# Nanobody mutations at the interface with a Blautia immunoglobulin-like domain

The target is an immunoglobulin-like domain-containing protein from Blautia sp.

Target sequence: MDLQRKSKHFLPNFPPEFVLNEENWGIILTAENITSTTLTLVCTQSGGEPTGELETGSWFILEKWTQEVGWEEVQYIKEKNDLQWTMETYSIPVEDTVKWEINWTNIYEKLSSGKYRIGKEIMDFRKAGNYDTAIYYAEFGKE

Starting nanobody, numbered sequentially along the chain: EVQLVESGGGLVQAGGSLRLSCVASGITRRTLTMAWYRQPPGNERDWVATIFFGRIDYADSVKGRFTVSRDNAKNTLYLQMNSLEPEDTATYYCWDHHNKIWGQGTLVTVSS

All structures and binding effects described here come from computation, and none from measurement.

## The CDR2 and CDR1 contacts

Step 1 makes Thr50Val in the binder's CDR2, where threonine lies against target Tyr131 and hydrogen-bonds to it. For this mutation, the model expects binding to fall sharply, and it finds no reliable pose. Valine has nearly the same shape but no hydroxyl, so the hydrogen bond is probably what matters.

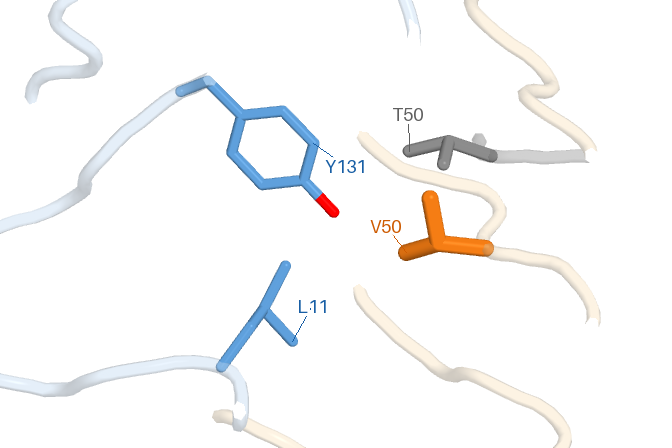
Thr50Val beside target Leu11 and Tyr131, with the old side chain in gray, the new one in orange and target residues in blue. Dashes in these pictures mark polar contacts in a single prediction; some don't hold up in repeat predictions, and the text doesn't count them.

Step 2 pairs Thr28Lys in CDR1 with Phe52Arg in CDR2. Thr28 only grazes target Glu73, while Phe52 rests on target Glu55 and Met123. Given these mutations, the model would expect diminished binding. The complex is too uncertain to read, and nearby target glutamates are evidently no guarantee that added positive charge helps.

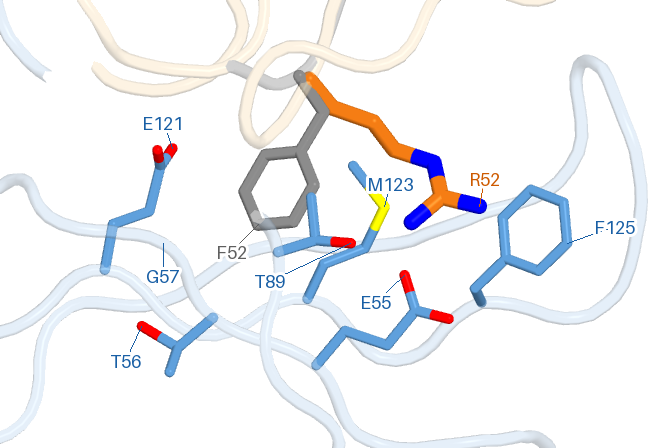
Phe52Arg, overlaid on the earlier pose, near target Glu55, Glu121 and Met123.

Step 3 combines Phe52Gly, which removes the same ring, with Gly54Asp, at a CDR2 residue that brushes target Met87. As modelled, the pair is a large loss for binding, with no dependable pose. Lost nonpolar surface or a new negative charge near an acidic target surface could be responsible.

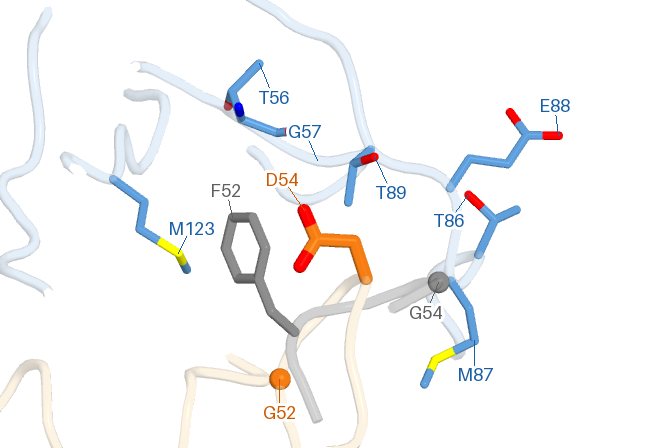
Phe52Gly and Gly54Asp near target Met87, Glu88 and Met123.

Step 4 makes Arg30Lys and Thr33Lys in CDR1. Arg30 leans on target Tyr76, and Thr33 hydrogen-bonds to target Glu121 while contacting target Thr133. The pair is expected to weaken binding greatly, and the binder cannot be placed with confidence. A long lysine may not fit where threonine makes a short polar contact, though neither mutation is tested alone.

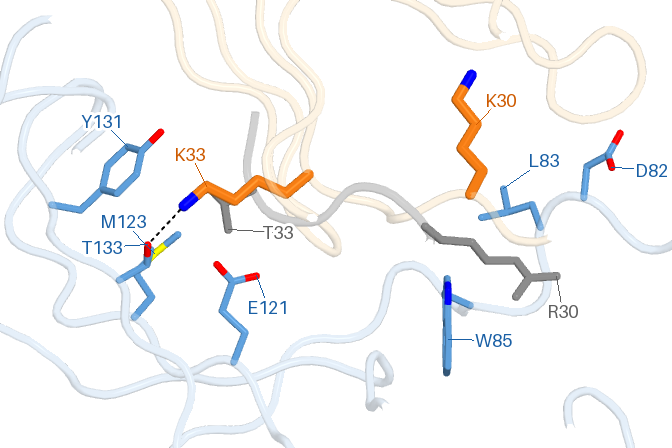
Arg30Lys and Thr33Lys with target Trp85, Glu121 and Thr133.

Step 5 introduces Phe53Ile and Gly54Leu in CDR2. Phe53 lies on target Gly57 and Trp59, and Gly54 skims target Met87. For this pair, the model expects binding to drop steeply. No clear pose emerges; one possibility is that branched side chains cover this surface less well than a flat ring.

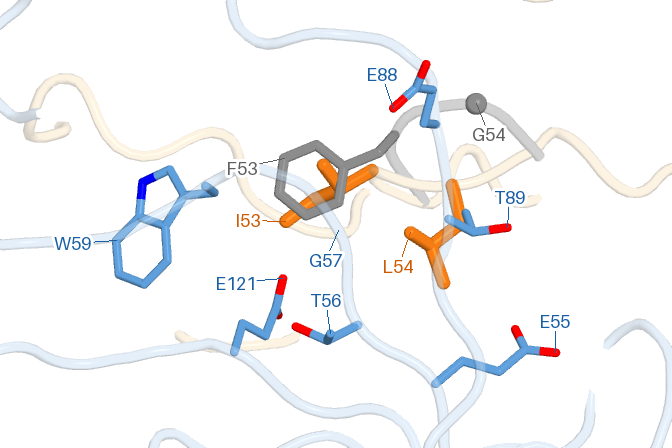
Phe53Ile and Gly54Leu, overlaid on the earlier pose, near target Gly57 and Trp59.

## The flanking loops and binder position 53

Step 6 makes Arg29Phe in CDR1 and His98Arg in CDR3, whose original residues contact target Ile61 and Ile135, respectively. Given both, the model would expect reduced binding. The pose shifts: Phe29 just reaches target Tyr76, binder Arg30 takes over target Ile61, and Arg98 stays on target Ile135. These contacts do not explain the decline.

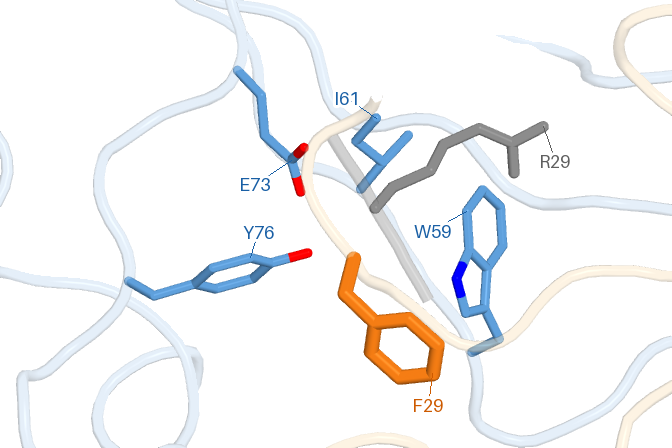
Arg29Phe near target Ile61, Glu73 and Tyr76.

Step 7 combines Thr33Tyr with Phe53Trp, enlarging the binder residues that meet target Glu121 and Thr133, and target Gly57 and Trp59, respectively. In the prediction, this is a major loss for binding, and the pose is unresolved. Crowding at either site is plausible.

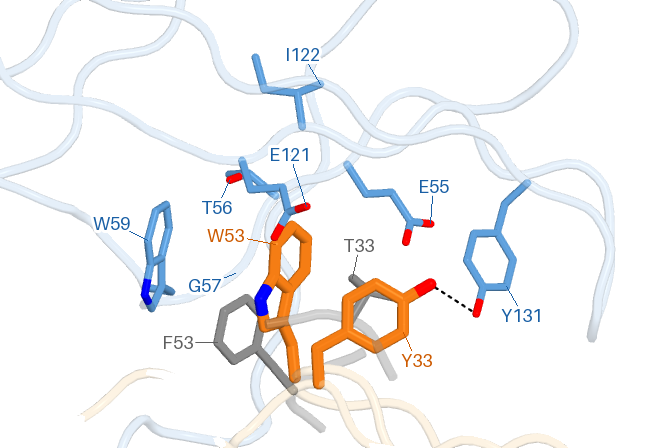
Thr33Tyr and Phe53Trp near target Trp59, Glu121 and Tyr131.

Step 8 makes Arg29Lys, at the contact with target Ile61, and Phe53Tyr, at the contact with target Gly57 and Trp59. The pair is expected to improve binding and becomes the baseline.

In a shifted pose, Tyr53 hydrogen-bonds to the backbone of target Gly57 and Trp59, and its packing extends to target Thr56, Met87 and Thr89. Lys29 only brushes target Tyr76 and Asn81, but binder Arg30 gains target Ile61 and a salt bridge to target Glu73. Binder His97 trades its contacts with target Thr133 for a hydrogen bond to target Tyr131. The tyrosine hydroxyl may help by satisfying backbone polar groups, although its effect is not separated from that of Lys29.

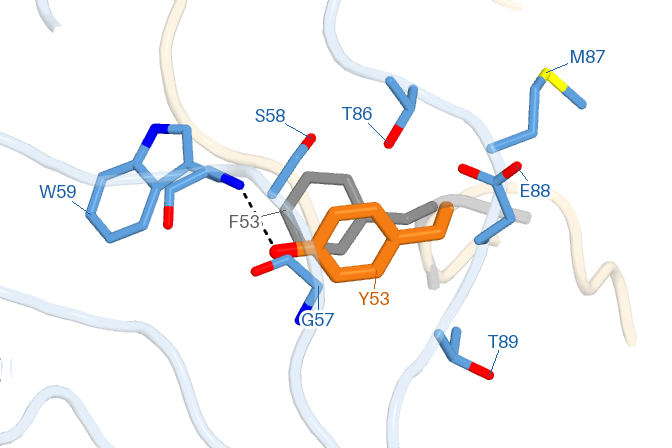
Phe53Tyr among target Gly57, Trp59, Met87 and Thr89.

Step 9 makes Tyr53Lys alone, replacing the residue that now spans this patch and bonds to the target backbone. For this mutation, the model expects binding to fall substantially, with no trustworthy pose. Lysine can donate hydrogen bonds, but a flexible charged chain is probably a poor substitute for a ring against target Trp59.

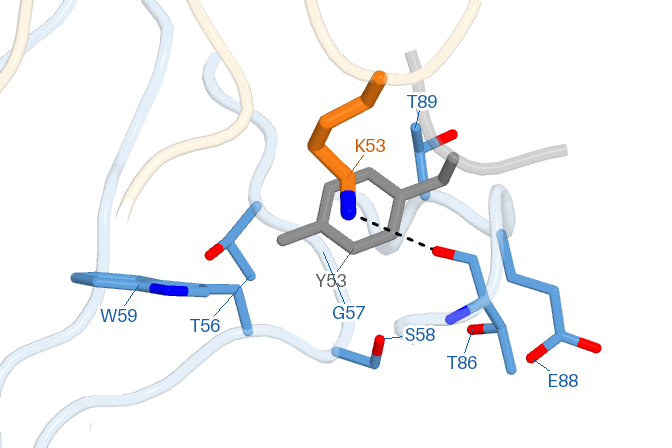
Tyr53Lys near target Thr56, Gly57, Trp59 and Thr89.

## Around target Phe125, Tyr131 and Thr133

Step 10 pairs Arg55Met in CDR2 with Lys100Ile in CDR3. Arg55 forms a salt bridge with target Glu55 and lies against target Phe125, whereas Lys100 hardly meets target Thr133. Given the pair, the model would expect much weaker binding, and the pose is undetermined. Methionine cannot form the salt bridge, which makes it the likelier cause.

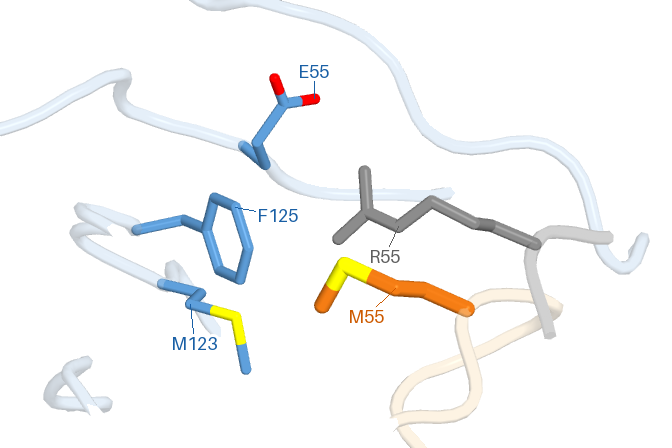
Arg55Met beside target Glu55, Met123 and Phe125.

Step 11 makes His97Gln in CDR3, where histidine contacts and hydrogen-bonds to target Tyr131. By the model's estimate, this is a gain for binding, and it joins the baseline. Gln97 instead packs and hydrogen-bonds at target Thr133, while binder Arg30 leaves target Ile61. The flexible amide may suit this polar strand better than the rigid histidine ring.

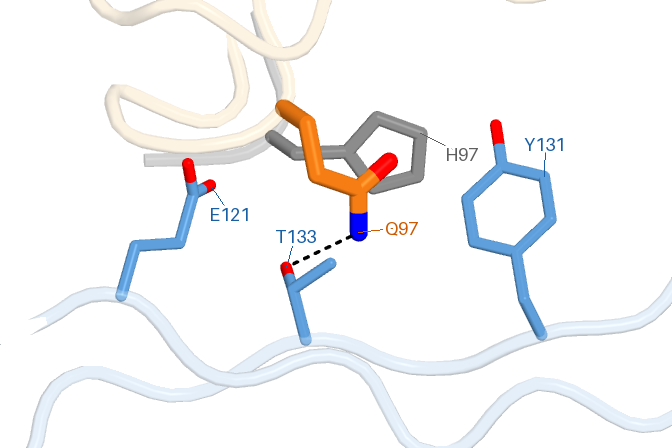
His97Gln beside target Glu121, Tyr131 and Thr133.

Step 12 combines Tyr58Glu, at a CDR2 residue that grazes target Ala128, with Gln97Ile, at the new link to target Thr133. The pair is expected to weaken binding considerably. Glu58 has no stable partner, and Ile97 rests on target Tyr131 without a hydrogen bond. As the pose moves, binder Asp57 reaches target Phe125, but binder Tyr53 loses its bond to target Gly57. Lost polar contacts may contribute, as may the added negative charge.

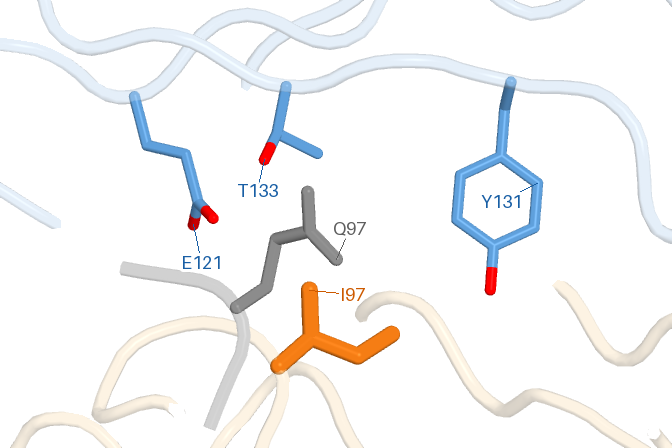
Gln97Ile beside target Glu121, Tyr131 and Thr133.

## CDR2 and the surface around target Met123

Step 13 makes Phe52Asn and Gly54Phe. In the baseline, Phe52 covers target Glu55, Thr56, Thr89 and Met123, and Gly54 shares a backbone hydrogen bond with target Met87. For this pair, the model expects binding to rise, and both mutations are carried forward.

The pose shifts so that Phe54 covers those same target residues plus Gly57, and its backbone bonds to target Thr89. Asn52 makes only glancing contacts. Binder Leu32 exchanges target Trp85 for Glu121 and Ile135, and the backbone of binder Thr33 bonds to target Glu121. Binder Tyr53 gives up target Thr56 and its bond to target Gly57. In effect the ring moves along the loop, which may be why removing Phe52 is tolerated here, unlike in steps 2 and 3.

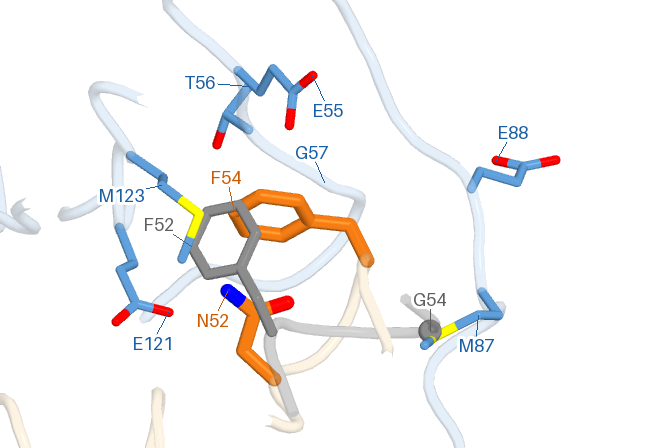
Phe52Asn and Gly54Phe, with the old binder overlaid on the new pose, near target Glu55, Thr56, Gly57 and Met123.

Step 14 makes Tyr53Phe and Phe54Tyr. Tyr53 now sits on target Trp59 and Trp85, and Phe54 on the surface just described. Given this exchange, the model would expect greatly diminished binding. Phe53 keeps both tryptophans, and Tyr54 gains a hydrogen bond to target Glu121 but loses the backbone bond to target Thr89. In the altered pose, binder Thr33 loses its backbone bond to target Glu121 and its contact with target Thr133, and binder Thr50 loses its bond to target Tyr131. The new interaction may cost more than it supplies.

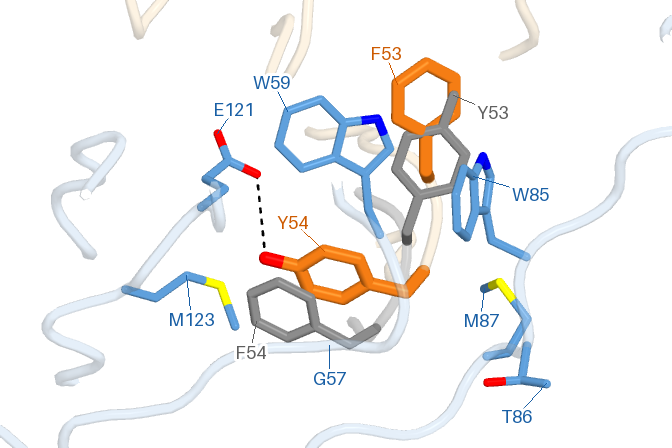
Tyr53Phe and Phe54Tyr near target Trp59, Trp85, Glu121 and Met123.

Step 15 pairs Arg30Asp with Asn52Phe. Arg30 now lies on target Trp59 and Ile61 and forms a salt bridge with target Glu63, while Asn52 skims target Met87, Glu121 and Met123. In the model, the pair is a heavy loss for binding. Asp30 retains only target Trp59, and Phe52 meets target Met123 and Tyr131. The pose changes, and binder Leu32 and Thr33 shed contacts gained in step 13. Charge reversal near target Glu63 is a likely factor, and the second phenylalanine may also displace the loop.

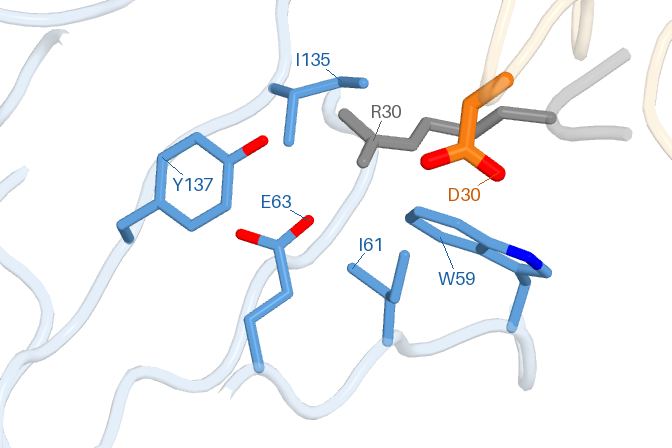
Arg30Asp near target Trp59, Ile61 and Glu63.

Step 16 makes Phe54Thr and Arg55Gly, replacing the ring on target Met123 and the arginine that pairs with target Glu55. These mutations are expected to weaken binding severely, and no credible pose remains. Removing broad packing and a salt bridge together probably leaves CDR2 with too little to hold.

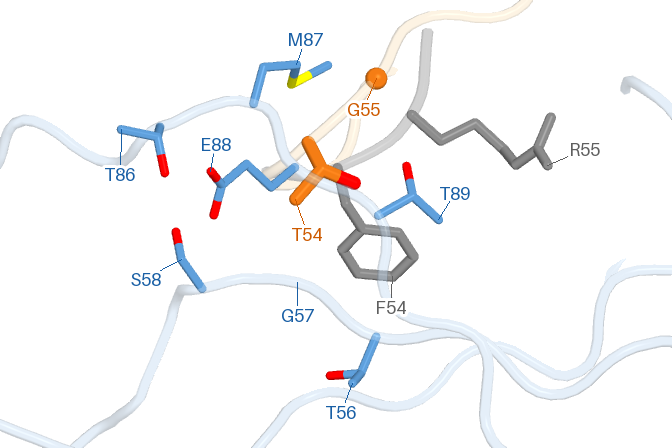
Phe54Thr and Arg55Gly, overlaid on the earlier pose, near target Thr56, Gly57 and Thr89.

## The complete interface

The best design is that of step 13, carrying Arg29Lys, Phe52Asn, Phe53Tyr, Gly54Phe and His97Gln. Its predicted binding is far better than that of the starting nanobody, and its interface is modelled with confidence.

Final sequence: EVQLVESGGGLVQAGGSLRLSCVASGITKRTLTMAWYRQPPGNERDWVATINYFRIDYADSVKGRFTVSRDNAKNTLYLQMNSLEPEDTATYYCWDQHNKIWGQGTLVTVSS

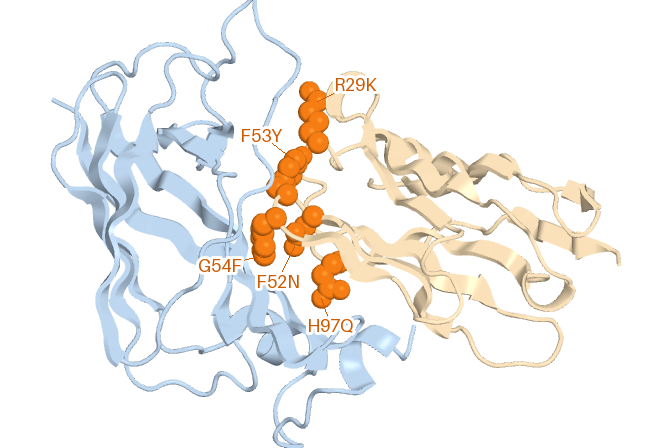
The final complex, with the target in pale blue, the binder in pale orange and side chains that differ from the start as orange spheres.

The predictions favor a binder CDR2 with adjacent aromatic rings: Tyr53 against target Trp59 and Trp85, and Phe54 across target Gly57, Thr89 and Met123, accompanied by the smaller Asn52. They favor arginines that combine packing with a salt bridge, Arg55 to target Glu55 and Arg30 to target Glu63.

Along the neighboring target strands, the preference is for neutral polar binder residues: Thr50 bonded to target Tyr131, Thr33 bonded to target Glu121, and Gln97 against target Tyr131 and Thr133. Binder Leu32, Trp47 and His98 add packing, though Leu32 and Trp47 are never varied.

The clearest changes to avoid, each predicted to be harmful on its own, are valine at binder position 50 and lysine at 53. Paired mutations argue less firmly against bulk at 33, an acid at 30, loss of the charge at 55, a nonpolar residue at 97, swapping the rings at 53 and 54, and leaving both 52 and 54 without a ring.